The target was ferredoxin, with the sequence: MAYVVTDACTKCMSCPPVCPVSCIHPAEGEEGLDAVSHVNINPDECIDCGACAGICPVEAIFPESDLPDEQRKFAAENAAYFKS

The starting nanobody, numbered sequentially along its chain, was: EVQLQASGGGLVQAGGSLRLSCAASGSSADYIIWAWYRQSPGKERELVAKSTESYRDYADSVKGRFTISNDAAKNTVDLQMNSLKPEDTAVYYCNADMFYYTSSGYYREDVWGQGTQVTVSS

Folding the sequences together gives this model.
């Protein structure tokens, strides 16, 4: 199970540094930041620690299992970002 | 079994336009994230455009010239390519990243088309 960034994200860049496995992208200084409306969590690398949700100032980050049906698309969008 | 059928490629002069289309058959996916990729000889495949409900993503080399659009009712995606350059010559692949929702998450099927050649002559 992984955490998921929703469209409430403001790209404030608080969460990538707190991820113990560095699975949140794009981070500050990385390419593609202007092309996305929110950062993404790689579900294949996420260890379900919750640090990102705890630091997010706008509460944009949730466990996948907590997403309401209308927000389930963000789990897909987070995962699809890491397809190159 | 899901299959992608792509069309619209061919030979065009520099400055010209082409429209690529791709359709999925046999899919009951809850959400499809569509993309176009291209590959030139001797180079790795690169993302050209991606379409999600939240955003459109484009390679820097095609911004302002290419437009991705999709029709969820028809399960199709198009790539409108304007102001074509010889550097755009490549095999273009449509891609459907298909998500099927479950009670606790989703399962995923990543489907690729066979590719269509686009050749831009100078």
């Amino acid at each position: 199970m992984a955490y998921v960034v929703t469209d409430a994200c403001t790209k404030c860049m608080s969460c990538p540094p707190v991820c113990p496995v560095s699975c949140i992208h794009p981070a500050e200084g990385e390419e593609g930041l202007d092309a996305v409306s929110h950062v993404n969590i790689n579900p294949d690398e996420c260890i379900d620690c919750g640090a990102c949700a705890g630091i997010c100032p706008v509460e944009a980050i949730f466990p996948e299992s907590d997403l309401p049906d209308e927000q389930r698309k963000f789990a897909a969008e987070n995962a699809a970002y890491f397809k190159s | 079994e899901v299959q992608l059928q792509a069309s619209g490629g061919g030979l065009v002069q520099a400055g010209g336009s082409l429209r690529l289309s791709c359709a999925a058959s046999g899919s009951s996916a809850d959400y499809i994230i569509w993309a176009w990729y291209r590959q030139s000889p001797g180079k790795e495949r690169e993302l050209v455009a991606k379409s999600t409900e939240s955003y459109r993503d484009y390679a820097d080399s095609v911004k302002g010239r290419f437009t991705i659009s999709n029709d969820a009712a028809k399960n199709t995606v198009d790539l409108q390519m304007n102001s074509l350059k010889p550097e755009d010559t490549a095999v273009y692949y449509c891609n459907a990243d298909m998500f099927y929702y479950t009670s606790s998450g989703y399962y995923r099927e990543d489907v690729w088309g066979q590719g269509t050649q686009v050749t831009v002559s100078s």

All structures and outcomes here are model predictions, and experiments might show different effects on binding.

The first mutant, Asp97Glu + Thr102Arg, ranked worse than the starting design. Both positions lay in CDR3, where Asp97 had grazed the target's Ala80 and Lys83 and the backbone of Thr102 had hydrogen-bonded to its Arg72. The mutant could not be placed confidently on the target. An arginine beside Arg72 may have been repelled, although the longer acid at 97 could also have contributed.

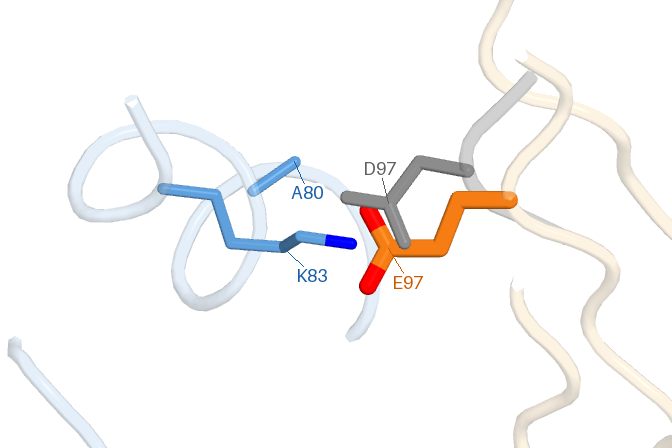
Asp97Glu near the target's Ala80 and Lys83, with the old side chain gray, the new one orange and target residues blue, as in every close-up. Dashes in these pictures mark polar contacts in a single prediction; the text goes by what most predictions agree on, which may be fewer bonds.

Asn95Trp + Gly105Glu ranked far worse than the start and gave no reliable pose. In CDR3, Asn95 had hydrogen-bonded to the target's Lys83, and the Gly105 backbone to its Arg72. Tryptophan is much bulkier than asparagine and lacks its accepting oxygen, while glutamate at 105 would bring negative charge near the target's Glu64. Either could have upset the fit.

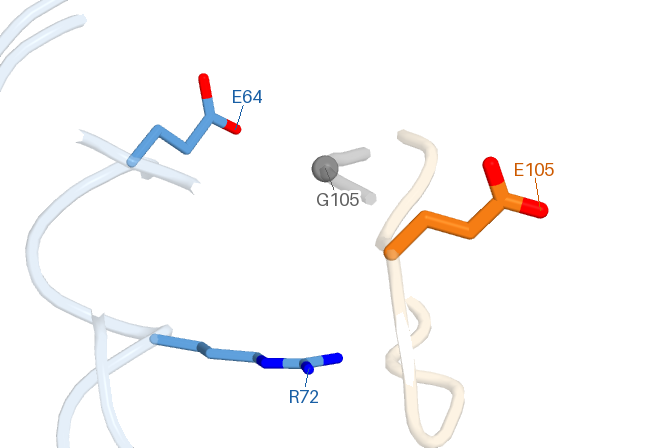
Gly105Glu with the target's Glu64 and Arg72.

With Phe99Gly + Arg108Tyr, the design again ranked far worse. Phe99 had rested on Ala76 and Ala79 of a target helix, and Arg108, also in CDR3, on Ala79. No dependable complex emerged, but glycine would leave these small nonpolar side chains uncovered and make the loop more flexible.

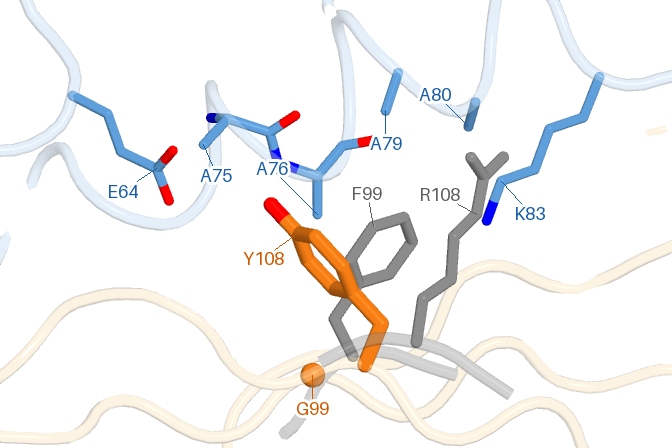
Phe99Gly + Arg108Tyr with target residues including Ala76 and Ala79.

The CDR2 mutant Glu53Gly + Ser54Lys ranked far worse as well, and its placement was uncertain. Glu53 had formed a salt bridge with the target's Lys73, and Ser54 a hydrogen bond with its Glu77. Removing an acid and adding a base near Lys73 may have outweighed any attraction to Glu77.

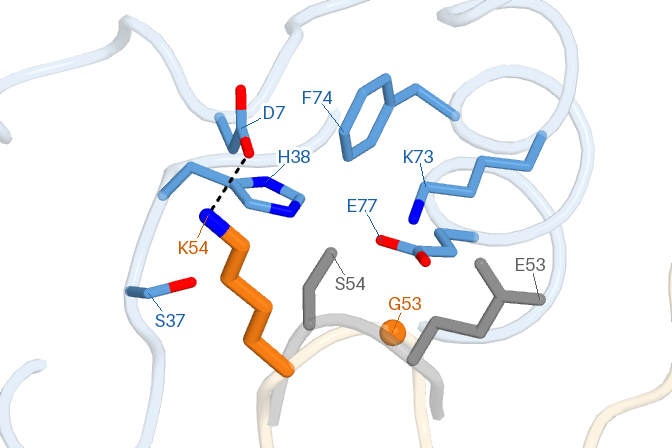
Glu53Gly + Ser54Lys with target residues including Lys73 and Glu77.

Tyr31Asp + Asp57Tyr ranked better than the start and became the running best. In CDR1, Tyr31 had lain against the target's Lys73, Ala76 and Glu77, hydrogen-bonding to the last, whereas Asp31 touched only Lys73, whose charge it complements. In CDR2, Asp57 had brushed the target's Ala35, and Tyr57 made no lasting contact.

The surrounding interface also shifted. The binder's Ile33 left Glu77 and gained Ala79 and Lys83, and its own Ala35 reached Lys83 too. Meanwhile, Glu53 lost its salt bridge and Tyr101 its hydrogen bond to the backbone of the target's Lys73. A smaller residue at 31 may have let the nanobody settle more favorably along the helix.

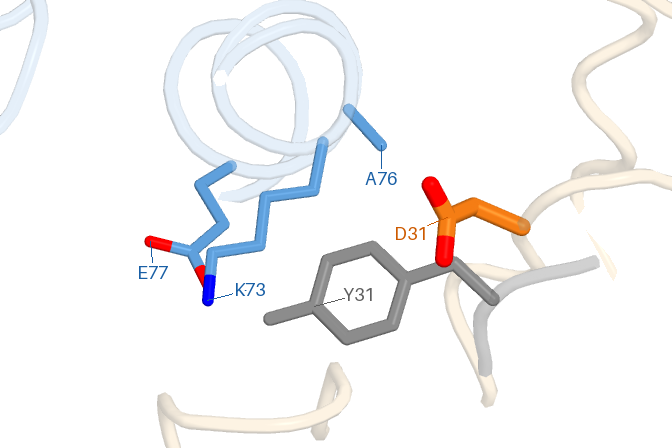
Tyr31Asp with the target's Lys73, Ala76 and Glu77.

Against this new running best, Tyr55His + Phe99Gly ranked far worse. Tyr55 in CDR2 had covered the target's Ala80, and Phe99 its Ala76 and Ala79. The nanobody now adopted a different pose, with His55 only skimming the target's Glu45 and Gly99 making no consistent contact. This suggested that one or both of the original rings helped hold it on the alanine-rich helix face.

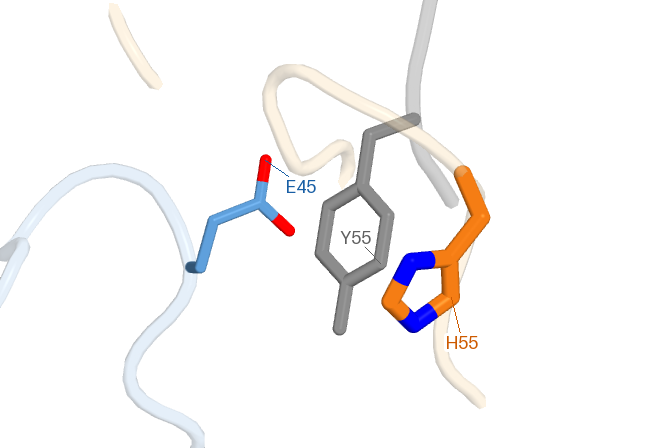
Tyr55His near the target's Glu45, with the old binder laid onto the new pose.

The mutant Gly105Arg + Tyr106Arg ranked worse than the running best. Arg105 lost the backbone hydrogen bond to the target's Arg72, as did nearby Thr102. Tyr106 had spanned the target's Glu64 and Ala75, but Arg106 retained only Glu64. Long cationic side chains appeared to disturb the part of CDR3 that held Arg72, despite the acid close by.

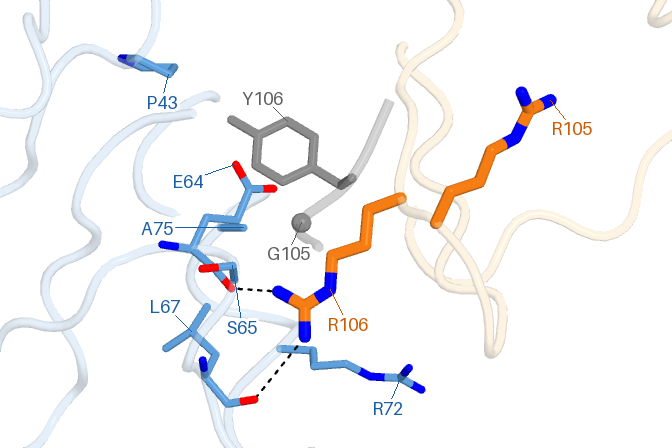
Gly105Arg + Tyr106Arg with target residues including Glu64, Arg72 and Ala75.

Ser54His + Tyr101Glu ranked far worse, with no trustworthy pose. Ser54 had hydrogen-bonded to the target's Glu77, while Tyr101 in CDR3 had lain along its Arg72 and bonded to that residue's backbone. Glutamate offers arginine an opposite charge but no broad ring to rest against, and histidine may have been too large at 54.

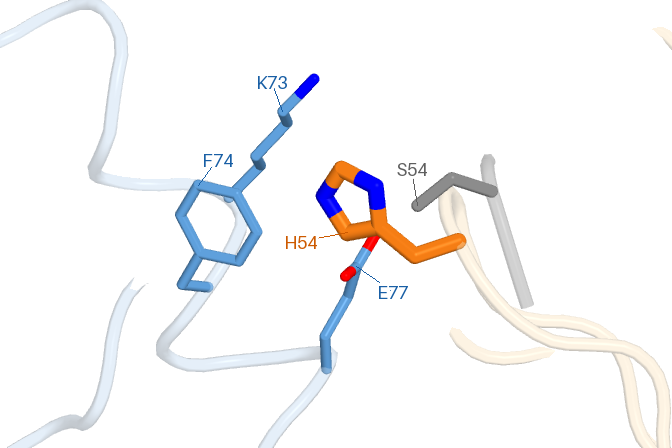
Ser54His with the target's Lys73, Phe74 and Glu77, laid onto the earlier design's pose.

Ser54Asp + Gly105Ser ranked better and was carried forward with the substitutions at 31 and 57. Asp54 formed a salt bridge with the target's Lys73 and hydrogen-bonded to Glu77 through the backbone, though its charge now sat close to that acid. Ser105 kept the backbone bond to the target's Arg72 and added a hydrogen bond to Glu64. Both short side chains thus found polar partners, and either may have driven the gain.

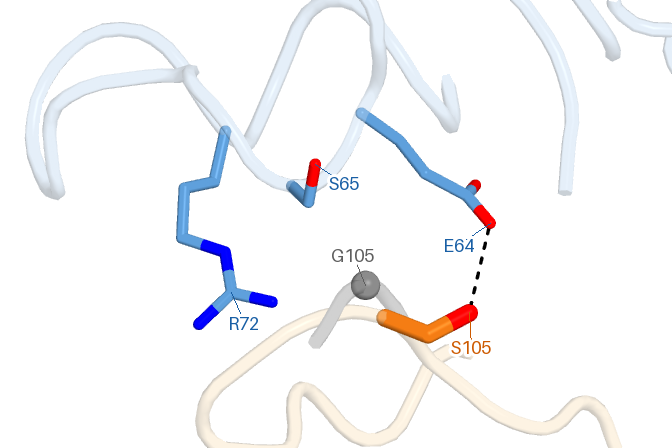
Gly105Ser with the target's Glu64, Ser65 and Arg72.

Phe99Tyr + Arg108Pro produced a design that ranked far worse and could not be positioned with confidence. In the running best, Phe99 sat on the target's Ala76 and Arg108 formed a salt bridge with its Asp44. Proline would remove that charge pair and constrain the backbone, while tyrosine would add a hydroxyl beside a nonpolar patch.

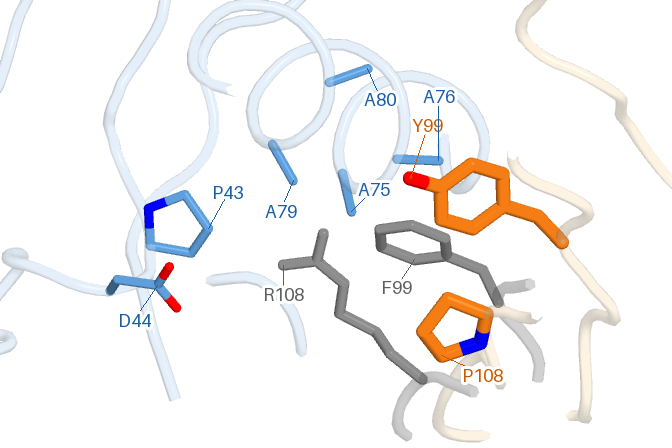
Phe99Tyr + Arg108Pro with target residues including Asp44 and Ala76.

Phe99Tyr + Tyr101Asn also ranked far worse and left the pose unresolved. Besides altering the ring over the target's Ala76, it replaced the one on Arg72 with a short amide, which could cover little of that long side chain.

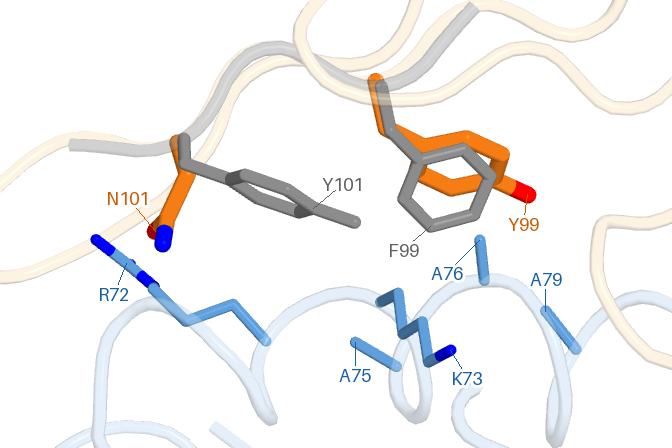
Phe99Tyr + Tyr101Asn with target residues including Arg72 and Ala76, laid onto the earlier design's pose.

A further pairing, Phe99Tyr + Ser105Ala, ranked far worse. Tyr99 still touched the target's Ala76, and Ala105 kept the backbone bond to Arg72 but lost the bond to Glu64. Elsewhere, Asp31 left the target's Lys73 and Ile33 left Ala79 and Lys83. Tyr101 moved against Lys73, and Glu53 regained its salt bridge there while nearing the like-charged Glu77. Phe99Tyr was common to these three mutants, which implicated its hydroxyl, although it was never tested alone.

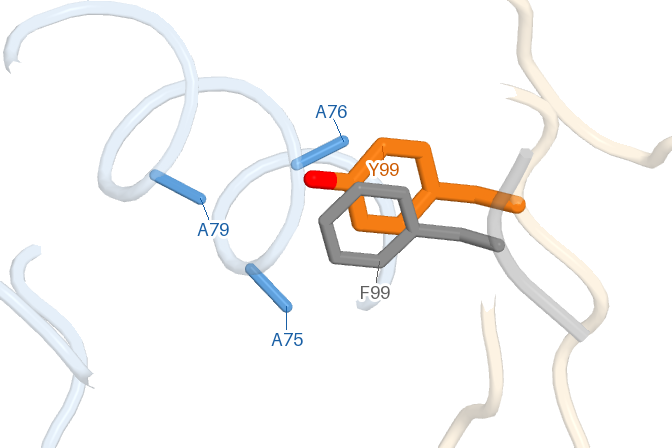
Phe99Tyr with the target's Ala75, Ala76 and Ala79.

Tyr55Leu + Tyr106Arg ranked far worse than the running best, and no convincing pose was found. It removed the rings that had covered the target's Ala80 and its Glu64 and Ala75, respectively. Leucine is nonpolar and arginine could pair with Glu64, but neither supplies the flat aromatic surface these sites seemed to favor.

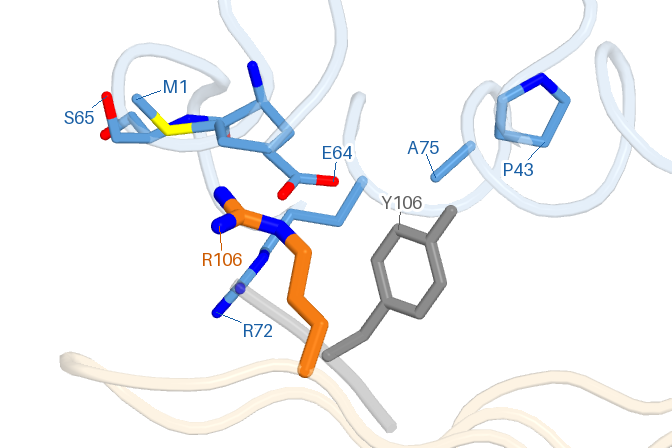
Tyr106Arg with target residues including Glu64 and Ala75, laid onto the earlier design's pose.

Tyr106His + Arg108Phe likewise ranked far worse, without a credible placement. Histidine offered the target's Glu64 and Ala75 a smaller, more polar ring, and phenylalanine could not replace the salt bridge to its Asp44. The cost of each could not be separated.

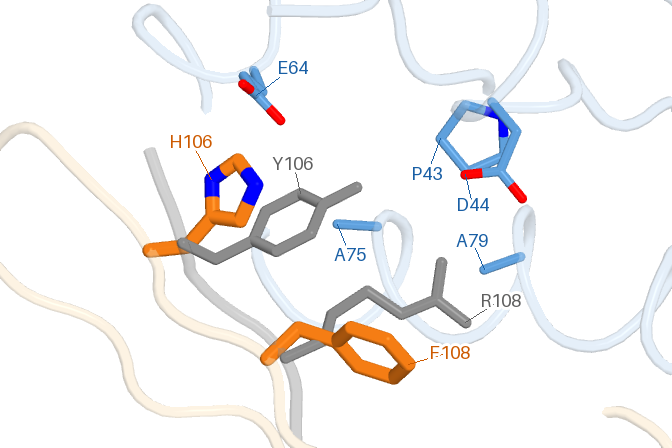
Tyr106His + Arg108Phe with target residues including Asp44, Glu64 and Ala75, laid onto the earlier design's pose.

Introducing Ile33Thr + Ser104Thr gave a mutant that ranked far worse and had no well-defined pose. Ile33 in CDR1 had nestled against the target's Ala76, Ala79, Ala80 and Lys83, whereas Ser104 in CDR3 had only grazed Met1, Glu64, Ser65 and Arg72. Making so central a hydrophobic residue smaller and more polar was the likelier cause.

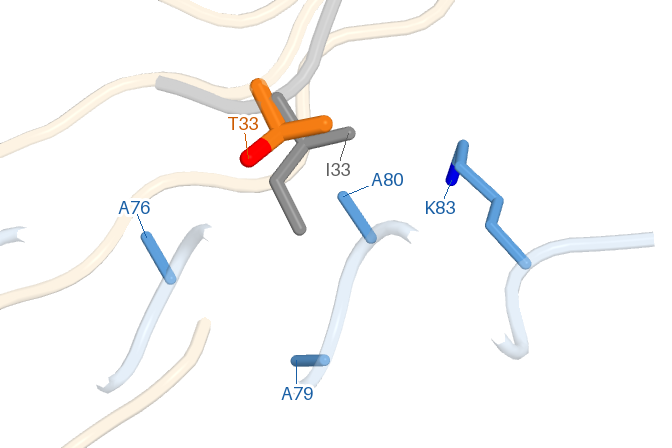
Ile33Thr with the target's Ala76, Ala79, Ala80 and Lys83, laid onto the earlier design's pose.

Ser105Lys + Tyr106Asp ranked worse. Lys105 made no stable contact, giving up the hydrogen bonds to the target's Glu64 and Arg72. Asp106 lost Ala75 and placed its charge beside Glu64, where repulsion would be expected. Like glutamate and arginine before it, lysine may have been too long for position 105.

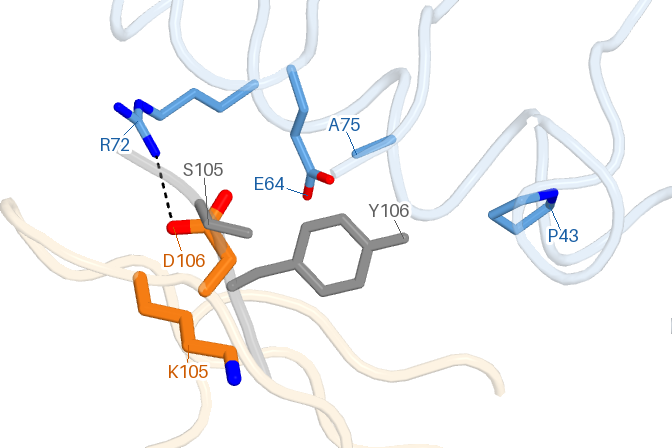
Ser105Lys + Tyr106Asp with target residues including Glu64, Arg72 and Ala75.

The mutant Tyr57Asp + Ser103Pro ranked better and became the running best. Position 57, restored to its original aspartate, had no persistent target contact before or after, and Pro103 in CDR3 only brushed the target's Arg72, as serine had. The contacts therefore did not explain the gain. Proline may have stiffened the loop in a shape suited to Arg72.

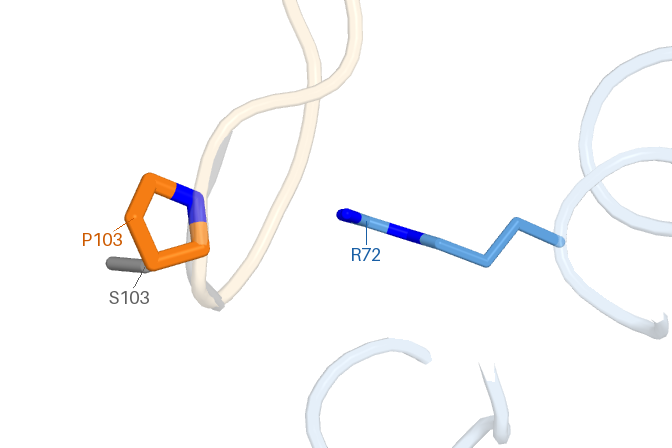
Ser103Pro with the target's Arg72.

Asn95Tyr + Phe99Ile ranked far worse than this design, and its pose was unreliable. A large ring replaced the amide that had bonded to the target's Lys83, and a branched side chain replaced the ring on Ala76. Since isoleucine is also hydrophobic, shape may have mattered at 99, though crowding at 95 could equally account for the result.

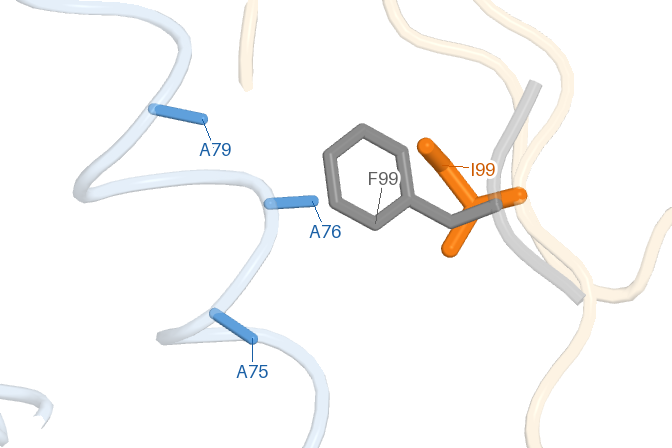
Phe99Ile with the target's Ala75, Ala76 and Ala79, laid onto the earlier design's pose.

Tyr101Phe + Ser105Gly ranked about the same as the running best and was not retained. Phe101 still lay on the target's Arg72 but no longer bonded to its backbone, while Gly105 kept its own bond to Arg72 and lost the one to Glu64. Asp31 shifted from the target's Lys73 to Ala76, and framework Tyr37 lost contact with Ser84. The ring at 101 and a small residue at 105 therefore seemed to matter more than either hydroxyl.

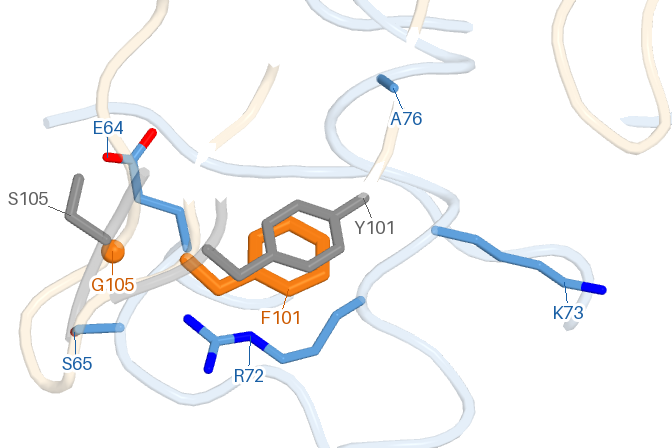
Tyr101Phe + Ser105Gly with target residues including Glu64 and Arg72.

The best design overall was Tyr31Asp + Ser54Asp + Ser103Pro + Gly105Ser. It ranked far better than the start and had a confidently predicted interface.

Its sequence was: EVQLQASGGGLVQAGGSLRLSCAASGSSADDIIWAWYRQSPGKERELVAKSTEDYRDYADSVKGRFTISNDAAKNTVDLQMNSLKPEDTAVYYCNADMFYYTPSSYYREDVWGQGTQVTVSS

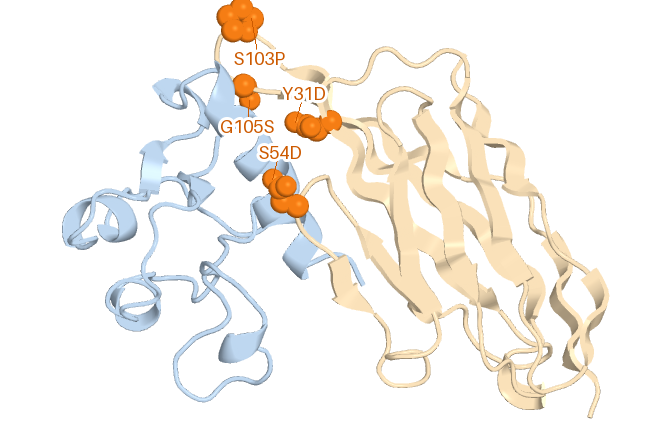
The whole final complex, with the target pale blue, the binder pale orange and side chains that differ from the start as orange spheres.

Although paired substitutions left individual contributions uncertain, the predictions favored a binder that covered the alanines of ferredoxin's C-terminal helix with hydrophobic and aromatic side chains. Ile33 lay over Ala76, Ala79 and Ala80, Phe99 over Ala76, Tyr55 over Glu77, Ala80 and Tyr81, and Tyr106 over Ala75 and the nearby Glu64. The target's Arg72 was best met by an aromatic ring at 101 and backbone hydrogen bonds from 102 and 105, with serine or glycine at 105 and proline accommodated at 103.

Around this core, the predictions favored short acids at 31 and 54 near the target's Lys73, Arg108 opposite its Asp44, and Asn95 against its Lys83. The binder's Lys50 bonded to the backbone of Ala80, Tyr81 and Lys83, while framework Tyr37 and Leu47 rested on the target's terminal Ser84. The changes to avoid, by these predictions, were any of the tested replacements for Phe99 or Tyr106, even similar ones, bulky rings at 95, long charged side chains at 105, and loss of the hydrophobic residue at 33 or the positive charge at 108.